# Editing a helical minibinder against a Chthoniobacter response regulator receiver protein

The target was a response regulator receiver protein from Chthoniobacter, possibly just one domain of it. All structures and binding changes described here were predicted by computation, and none was observed experimentally.

Target sequence: MPTTILSPRASTAARTFRILAVDDDPNSTLLTKIALERTGRFAVCEVNDPHAAAAAARLFGPDLVVMDVDMPRLDGRAAALLIQSIAGLEEVPVLFVTSLIPEGTAASRNAFGWHGPLEKPVSPKRLARAIDHILQHGVLDS

Starting binder, 69 residues: MSEELRRKIRAFLRRAEFMLEMLEEAVERGVDPEEVLRLAREMGQALREEADRLREQARREEEEEEEEQ

Modelled complex:
Amino acid sequence: MPTTILSPRASTAARTFRILAVDDDPNSTLLTKIALERTGRFAVCEVNDPHAAAAAARLFGPDLVVMDVDMPRLDGRAAALLIQSIAGLEEVPVLFVTSLIPEGTAASRNAFGWHGPLEKPVSPKRLARAIDHILQHGVLDS
Amino acid sequence: MSEELRRKIRAFLRRAEFMLEMLEEAVERGVDPEEVLRLAREMGQALREEADRLREQARREEEEEEEEQ
Repeated sequence: MPTTILSPRASTAARTFRILAVDDDPNSTLLTKIALERTGRFAVCEVNDPHAAAAAARLFGPDLVVMDVDMPRLDGRAAALLIQSIAGLEEVPVLFVTSLIPEGTAASRNAFGWHGPLEKPVSPKRLARAIDHILQHGVLDS
Repeated sequence: MSEELRRKIRAFLRRAEFMLEMLEEAVERGVDPEEVLRLAREMGQALREEADRLREQARREEEEEEEEQ
């Protein structure tokens, strides 16, 4: 007799999702790391140099990227495209955050797995919920 | 060509298209030309690397088909 399908996945208690947090402000990535890791469901890698984001993503293998759009040395959208050109990361979801509503087409490019933007400051609870929703459903909860 | 490879090639082409759009937007907004060209160089390298991977996948799929014969 096959096992009843009602049982939840038994091997995934405390599954830890790998989150790459890219923001040139180290206080922002630190707060993100503390907030997300406090939930016990995330492991966060911080990147404060946007030109290093693709290399960090290659080594870390993120399940999702939280990306600041408003970085002066490299547009966060450019960083996201560079990350998504890496083998195995072509479909990694990117959640954008911003201090201002950016001009452009971030939300209209959902074909790239882009989500948001969420306006900073993003509360820890809202950030964790948005990430969970994207990882479970492939879309941002509206 | 497999459906998976075809999908990857189409996604690669859409990424390349958007990269060009971003470079054009940067020029229109008056971004420092040195920064625009540096970004273009990084994007070009990323596209070259992805294209190389897709070519290698195509070669592996051809070899697998030949071995099944």

The site centred on a target helix bearing Arg77, Ala78, Leu81, Leu82, Gln84 and Ser85. Leu74 and Asp75 preceded it, a loop with Ala87, Glu90 and Glu91 followed, and Arg109, Phe112 and Trp114 lay alongside. The binder laid two helices against this surface. A script chose the edits, and each candidate was made from and compared with the best design so far, the incumbent. Edited positions below are always the binder's.

1. The first candidate had methionine in place of Phe18, a first-helix residue that lay against the target's Leu81, Arg109, Phe112 and Trp114. Computed binding went up, and this became the incumbent. Methionine kept Leu81 and Trp114, exchanging the others for Asn110 and Ala111, while the binder's Ala11 met Phe112. The rigid ring may have been an awkward fit among such large neighbours.

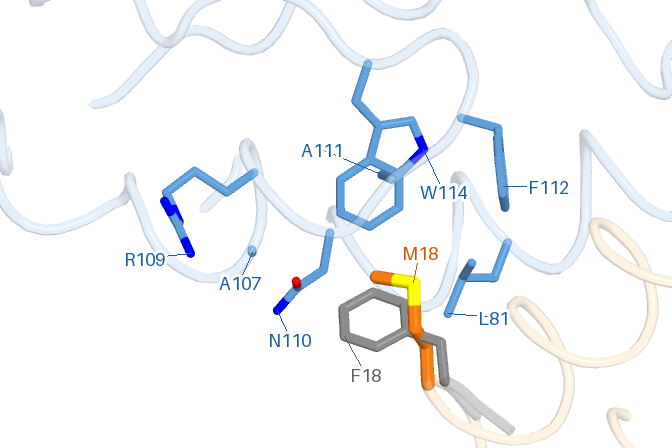
Methionine (orange, new) in place of Phe18 (gray, old), with target residues in blue, including Leu81, Arg109, Phe112 and Trp114. The close-ups each come from a single predicted structure, whose polar contacts are dashed; some don't hold up in repeat predictions, and the text doesn't count them.

2. Next came threonine in place of Arg7, leucine in place of Met19, aspartate in place of Glu42 and glycine in place of Ala46. On the target, Arg7 had paired with Glu91, Met19 had touched Leu81 and Leu82, Glu42 had touched Leu82, and Ala46 had grazed Leu82 and Ser85. Computed binding fell sharply, and the set was dropped. No reliable bound arrangement emerged. A lost salt bridge or a helix loosened by glycine could have contributed, but neither was tested alone.

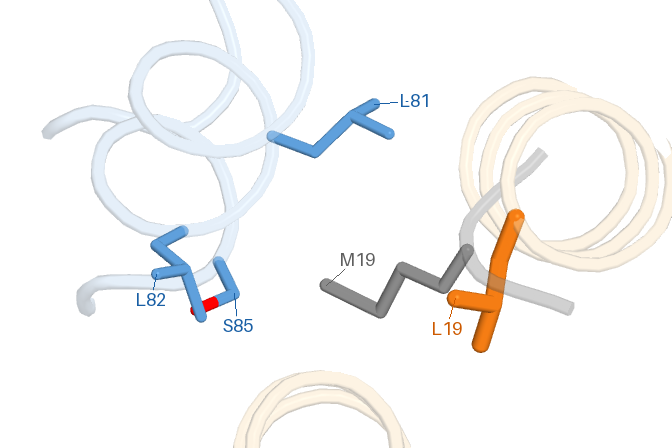
Leucine in place of Met19, beside the target's Leu81, Leu82 and Ser85.

3. Isoleucine went in place of Met22, which stretched from the first helix across the target's Asp75, Arg77, Ala78 and Leu81. The edit was expected to help greatly and was carried forward. Isoleucine touched only Arg77 and Ala78. The binder's Met18 also lost Ala111, and its Glu25 came near the like-charged Asp75, so the contacts alone did not explain the gain. Perhaps a compact, branched side chain seated better over the small Ala78.

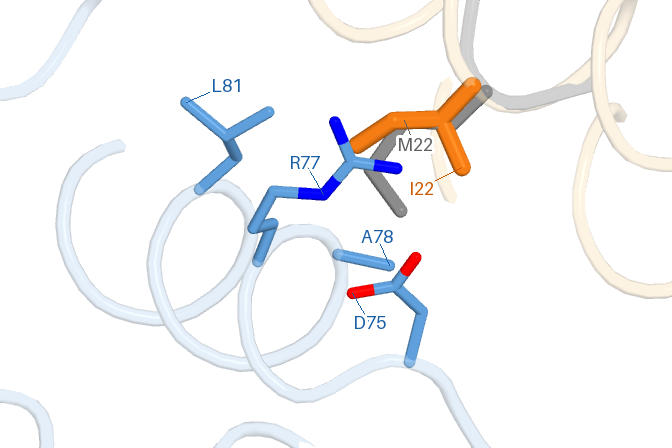
Isoleucine in place of Met22, with the target's Asp75, Arg77, Ala78 and Leu81.

4. This candidate carried lysine in place of Arg15, which rested on the target's Leu81 and Gln84 from the first helix. Computed binding held about level, and the incumbent stayed. Lysine gave up that packing and hydrogen-bonded to the Gln84 backbone, apparently an even trade between two long, positive side chains.

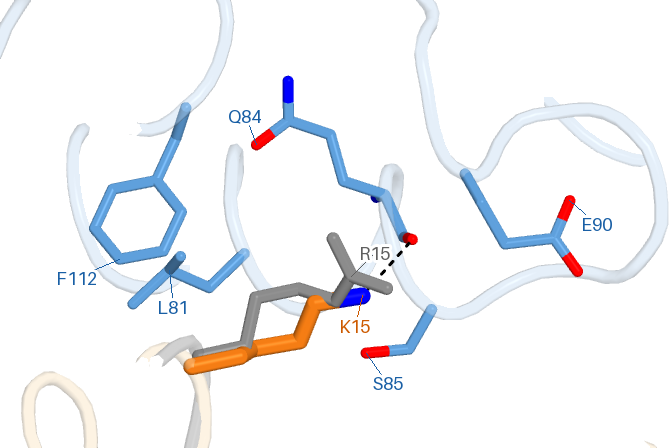
Lysine in place of Arg15, near the target's Leu81, Gln84 and Glu90.

5. Methionine in place of Arg14, tryptophan in place of Met19, tyrosine in place of Glu25 and methionine in place of Arg53 came together. Arg14 had touched the target's Phe112, Met19 its Leu81 and Leu82, and Glu25 had paired with Arg77 near Asp75. Arg53 had bonded to the Ser85 backbone, lain on Ala87 and paired with Glu90. The combination was expected to hurt badly and was discarded. The binder could not be placed with confidence. Methionine cannot reproduce arginine's polar bonds, and tryptophan may have crowded the leucines, though neither effect was isolated.

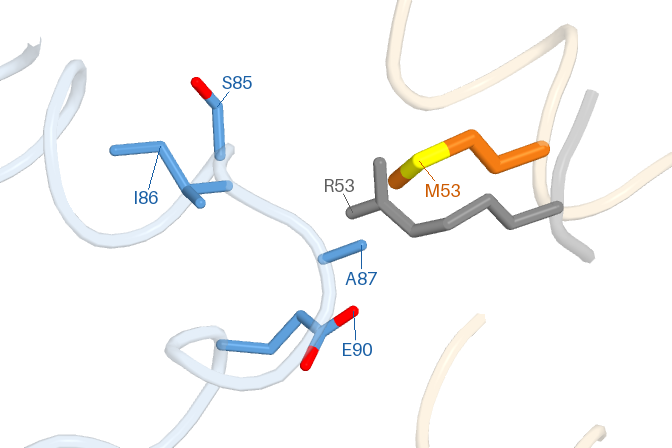
Methionine in place of Arg53, by the target's Ser85, Ala87 and Glu90.

6. Lysine in place of Arg15 returned, with proline in place of Asp32 in the connecting loop and glutamate in place of Asp52 in the second helix. Only Arg15 had steadily touched the target, at Leu81 and Gln84. Computed binding was essentially unchanged, and nothing was kept. Lysine met Leu81 and the Gln84 backbone, the other new residues stayed clear, and the binder's Glu42 slipped off Leu82. The edits were probably too conservative or remote to matter.

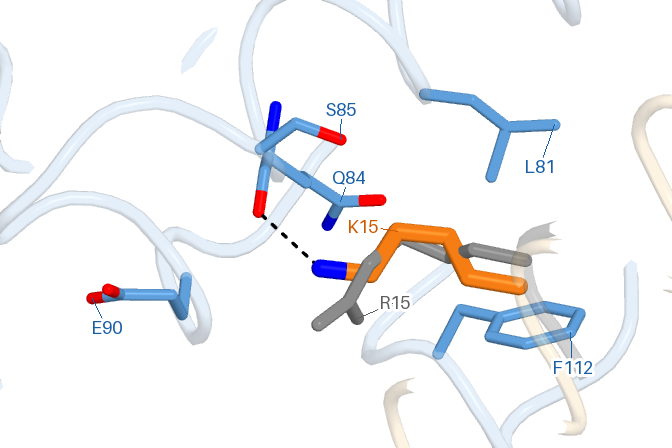
Lysine in place of Arg15, shown with the target's Leu81, Gln84 and Ser85.

7. In the second helix, phenylalanine went in place of Leu39, which sat on the target's Leu74 and Ala78. Down went computed binding, by a large margin, and leucine was retained. The ring kept those partners and added Leu82. Elsewhere the binder's Met18 reached Ala111, Arg38 reached His51 and Glu49 paired with Arg58, but Met43 lost Ala78. The extra bulk may have shifted the helix off its seat, so that more contacts meant a poorer fit.

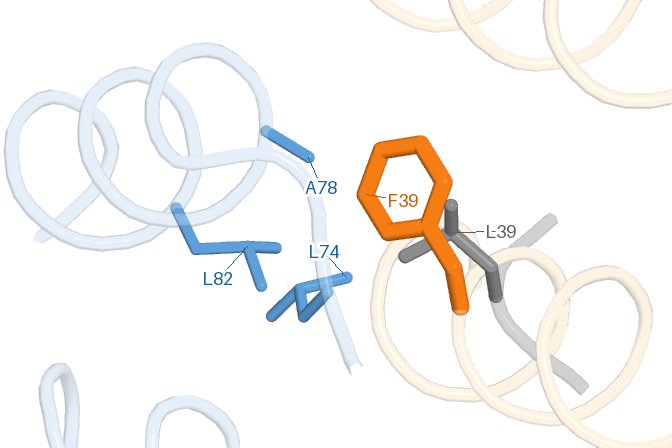
Phenylalanine in place of Leu39, with the target's Leu74, Ala78 and Leu82.

8. Lysine was tried in place of Arg48, a second-helix residue with no lasting target contact. It was expected to make little difference, and the incumbent stood. Lysine also stayed off the target and preserved the charge, which probably explained the indifference.

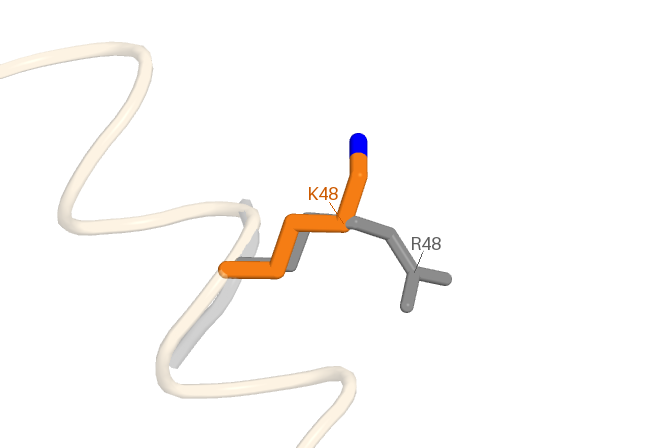
Lysine in place of Arg48, with no target residue close enough to draw.

9. Tyrosine was put in place of Ile22, which covered the target's Arg77 and Ala78. Computed binding went down, so isoleucine remained. Tyrosine extended to Leu74, the binder's Arg15 met Ser85, its Arg38 hydrogen-bonded to His51, and its Glu25 moved away from Asp75. These apparent gains did not account for the result. Since isoleucine had also beaten methionine, the position seemed to prefer compactness to reach.

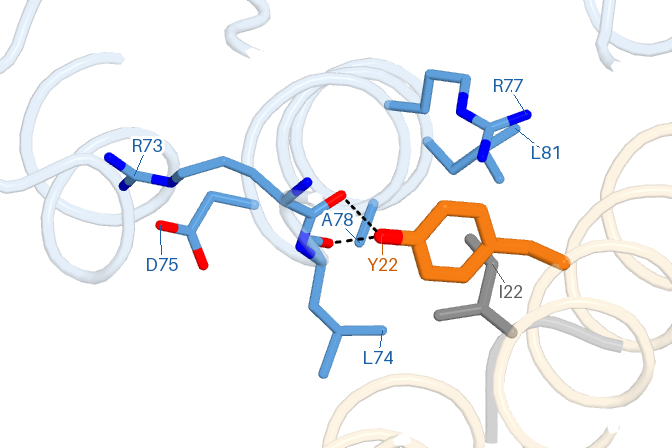
Tyrosine in place of Ile22, among the target's Leu74, Asp75, Arg77 and Ala78.

10. The candidate combined methionine in place of Arg14, alanine in place of Met43 and serine in place of Ala46. Arg14 had lain on the target's Phe112 and Met43 on Ala78, while Ala46 had brushed Leu82 and Ser85. Together they were expected to hurt severely, and none was kept. Positions 14 and 46 held their contacts, but Ala43 lost Ala78 and only skimmed Leu82, although the binder's Met19 gained Ala78 and Ile22 gained Asp75. A hollow left at position 43 was a plausible cause, though the other edits could have contributed.

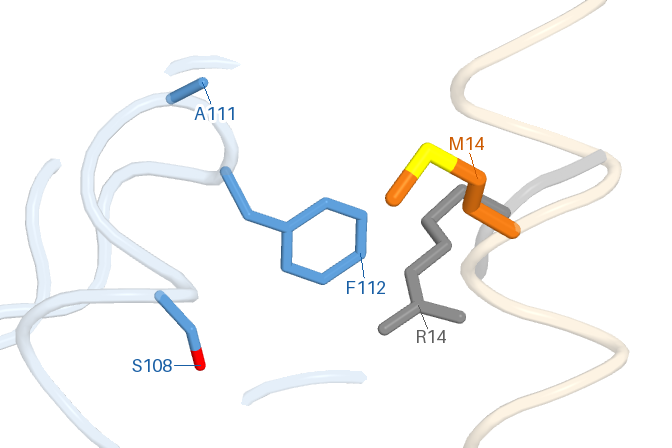
Methionine in place of Arg14, near the target's Ser108, Ala111 and Phe112.

11. Here the edits were leucine in place of Ala11, lysine in place of Arg15, phenylalanine in place of Met43 and lysine in place of Arg48. Ala11 had just grazed the target's Phe112, Arg15 had rested on Leu81 and Gln84, Met43 had covered Ala78, and Arg48 had been free. Computed binding rose, and the whole set passed into a new incumbent. Leu11 packed against Glu91 and Phe112, and Phe43 spanned Ala78 and Leu82. Lys15 touched Leu81 and Phe112 and bonded to the backbones of Gln84 and Glu90, while Lys48 remained free. The binder's Leu39 lost Leu74, and its Glu25 drew away from Asp75. Each lysine had been neutral alone, so fuller hydrophobic packing at 11, 43 or both was the likelier explanation.

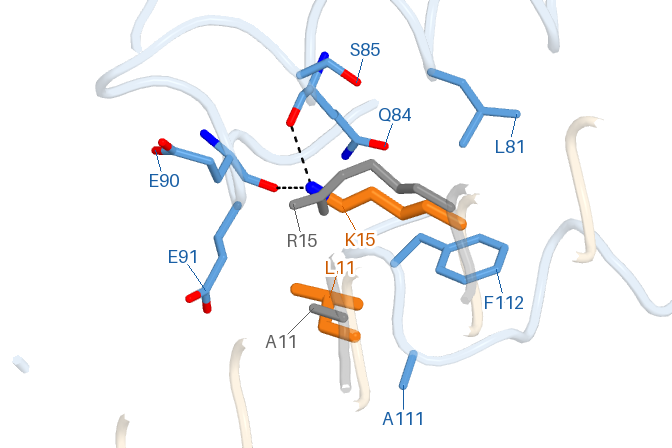
Lysine in place of Arg15 and leucine in place of Ala11, with the target's Leu81, Gln84, Glu90, Glu91 and Phe112.

12. Isoleucine in place of Lys15 was joined by arginine in place of Ala26, glutamate in place of Phe43 and asparagine in place of Glu50. Lys15 and Phe43 had made the contacts just described, Ala26 had made none, and Glu50 had skimmed the target's Gln84, Ser85 and Glu90. A steep drop in computed binding left the incumbent in place. No dependable complex was predicted. Putting a charge on the nonpolar Ala78 and Leu82 patch and removing lysine's hydrogen bonds were both possible causes.

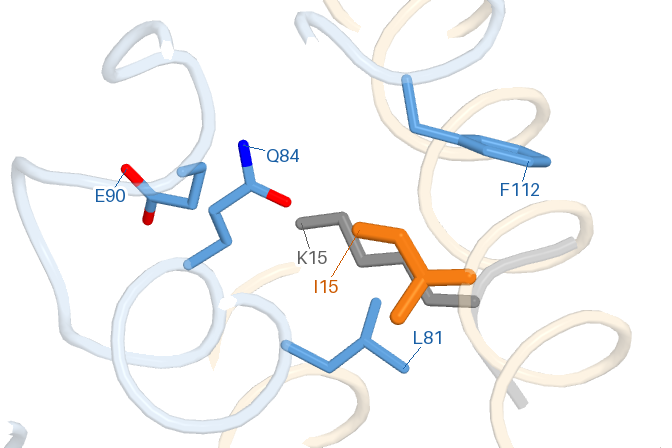
Isoleucine in place of Lys15, beside the target's Leu81, Gln84, Glu90 and Phe112.

13. Proline in place of Asp32, the loop residue without a steady target partner, was now tried alone. Computed binding hardly moved, and aspartate stayed. Proline made no contact either, and the loop apparently tolerated its stiffer backbone.

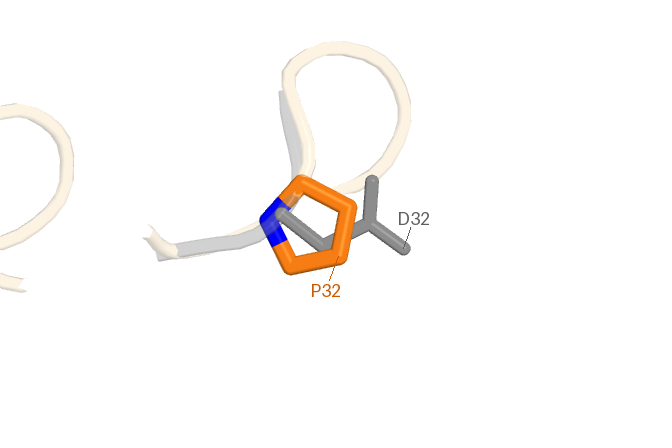
Proline in place of Asp32, with no target residue within drawing range.

14. This set comprised valine in place of Arg7, tyrosine in place of Arg38 and methionine in place of Leu39. Arg7 had formed a salt bridge with the target's Glu91, Leu39 had touched Ala78, and Arg38 had lacked a steady partner. The edits were expected to hurt and were set aside. None of the new side chains held onto the target, although the binder's Met18 and Glu21 both engaged Arg109. Losing the salt bridge, the leucine's packing or both probably outweighed that.

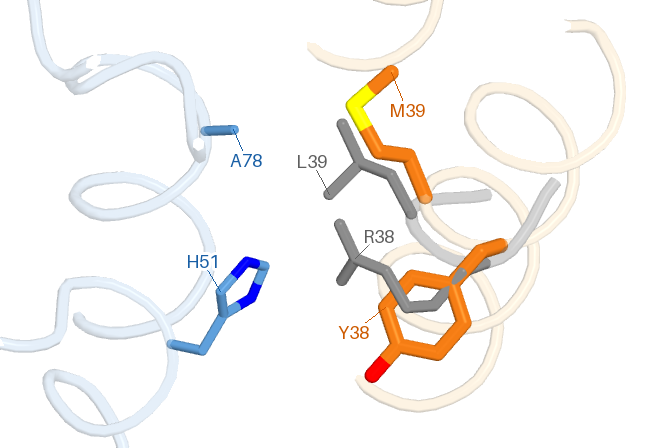
Methionine in place of Leu39 and tyrosine in place of Arg38, with the target's His51 and Ala78.

15. The second helix received aspartate in place of Leu39, lysine in place of Glu42, glutamine in place of Phe43 and lysine in place of Arg53. On the target, Leu39 and Phe43 had covered Ala78, Phe43 had also covered Leu82, Glu42 had brushed His51 and Leu82, and Arg53 had engaged Ser85, Ala87 and Glu90. Computed binding went far down, and the candidate was dropped. Its position on the target was uncertain. Making a hydrophobic face polar seemed the likeliest cause, though no single edit could be blamed.

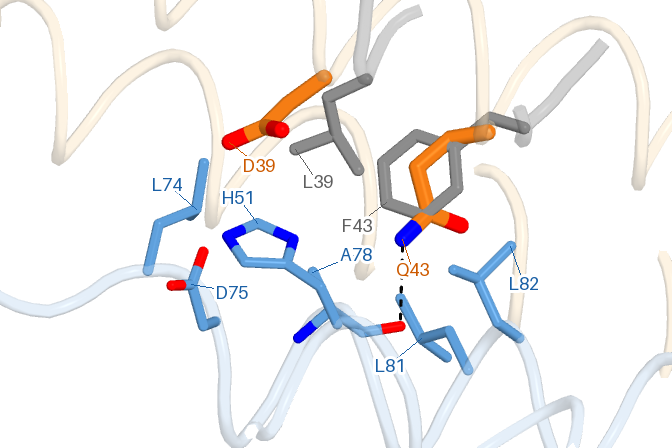
Glutamine in place of Phe43 and aspartate in place of Leu39, near the target's Leu74, Ala78 and Leu82.

16. Near the binder's C terminus, alanine went in place of Glu68, which had no regular contact with the target. This was expected neither to help nor to hurt appreciably, and it was not adopted. Alanine likewise touched nothing, presumably being too far from the site to count.

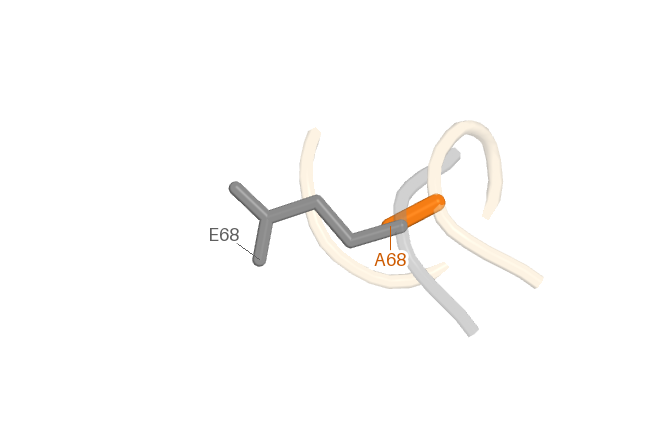
Alanine in place of Glu68, with no target residue near enough to show.

17. Alanine was tested in place of Pro33, which began the second helix without engaging the target. The incumbent stayed, as computed binding was much the same. Alanine formed no contact, and the helix did not appear to depend on proline to start.

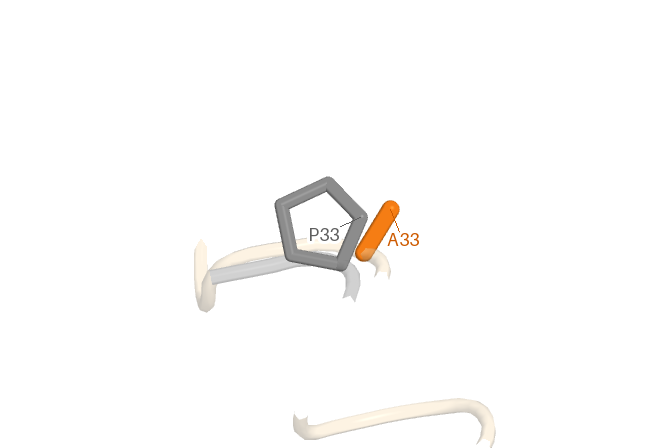
Alanine in place of Pro33, with no target residue close enough to appear.

18. Serine in place of Glu25, methionine in place of Glu42 and valine in place of Glu50 were introduced together. Glu25 had paired with the target's Arg77, Glu42 had grazed His51 and Leu82, and Glu50 had grazed Gln84, Ser85 and Glu90. The set was expected to help, and it became the incumbent. Ser25 made no steady contact, but Met42 packed on Leu82 and Val50 on Ser85. The binder's Lys15 traded its bond to the Gln84 backbone for one to the side chain, Met18 touched Arg109, and Leu11 left Glu91. Better nonpolar packing and less negative charge near Glu90 may have outweighed the lost salt bridge, but the contributions could not be separated.

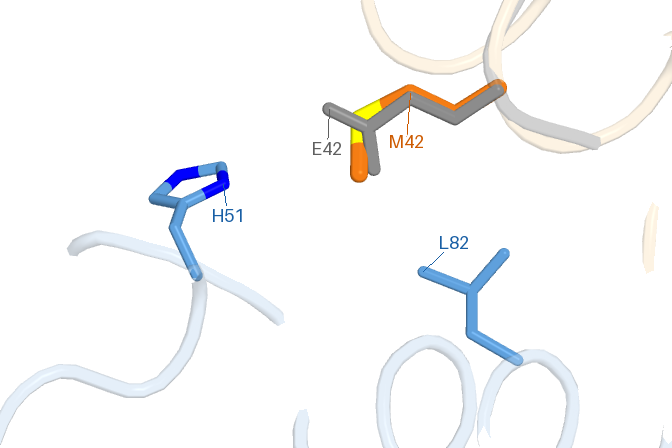
Methionine in place of Glu42, by the target's His51 and Leu82.

19. Alanine went in place of Met18, which now lay against the target's Leu81, Arg109, Phe112 and Trp114. Computed binding stayed about where it was, and methionine was kept. Alanine retained only Phe112, while the binder's Glu21 paired with Arg109. That salt bridge may have compensated. Alternatively, the earlier gain at this position may have owed more to removing phenylalanine than to adding methionine.

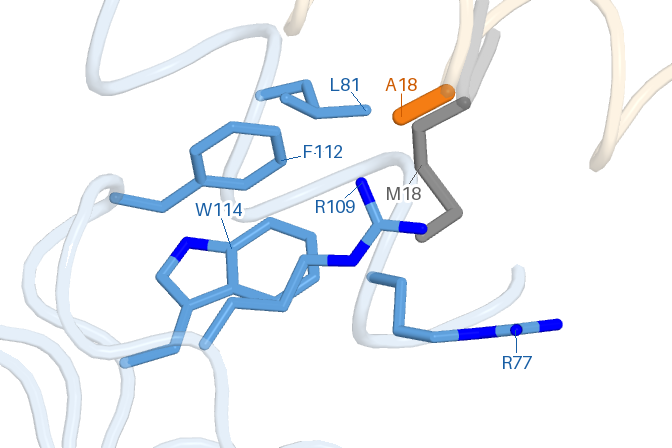
Alanine in place of Met18, with the target's Leu81, Arg109, Phe112 and Trp114.

The best design overall was candidate 18, with a confidently predicted interface and computed binding far above that of the start. It carried the edits to Leu11, Lys15, Met18, Ile22, Ser25, Met42, Phe43, Lys48 and Val50.

Final sequence: MSEELRRKIRLFLRKAEMMLEILESAVERGVDPEEVLRLARMFGQALKEVADRLREQARREEEEEEEEQ

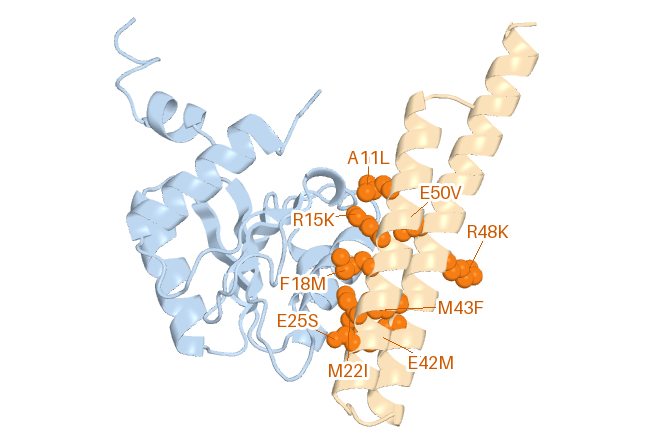
The final complex, with the target pale blue, the binder pale orange and side chains that differ from the start as orange spheres.

What the predictions favored against this target was a closely fitted hydrophobic face over its Ala78, Leu81 and Leu82. The clearest preferences were for compact isoleucine at binder position 22 and for leucine over phenylalanine at 39. Met19 covered Leu81 throughout, though it was never edited alone. Phe43, Met42, Val50 and Leu11, the last facing the target's Phe112, supplied further nonpolar packing, each supported only as part of a group. Position 18 did better with methionine than phenylalanine but later tolerated alanine.

At the rim, the predictions favored keeping positive side chains toward the target's acidic loop: Arg7 for Glu91, Arg53 for Glu90 and the Ser85 backbone, and lysine or arginine at 15 by Gln84. The evidence for Arg7 and Arg53 came only from combined edits. The salt bridge from binder position 25 to Arg77 appeared dispensable, and the swaps tried at 32, 33, 48, 52 and 68 mattered little. The predictions argued against aromatic rings at 18, 22 and 39, even where they added contacts, and, less directly, against small or polar residues at 43 and charge on the hydrophobic face.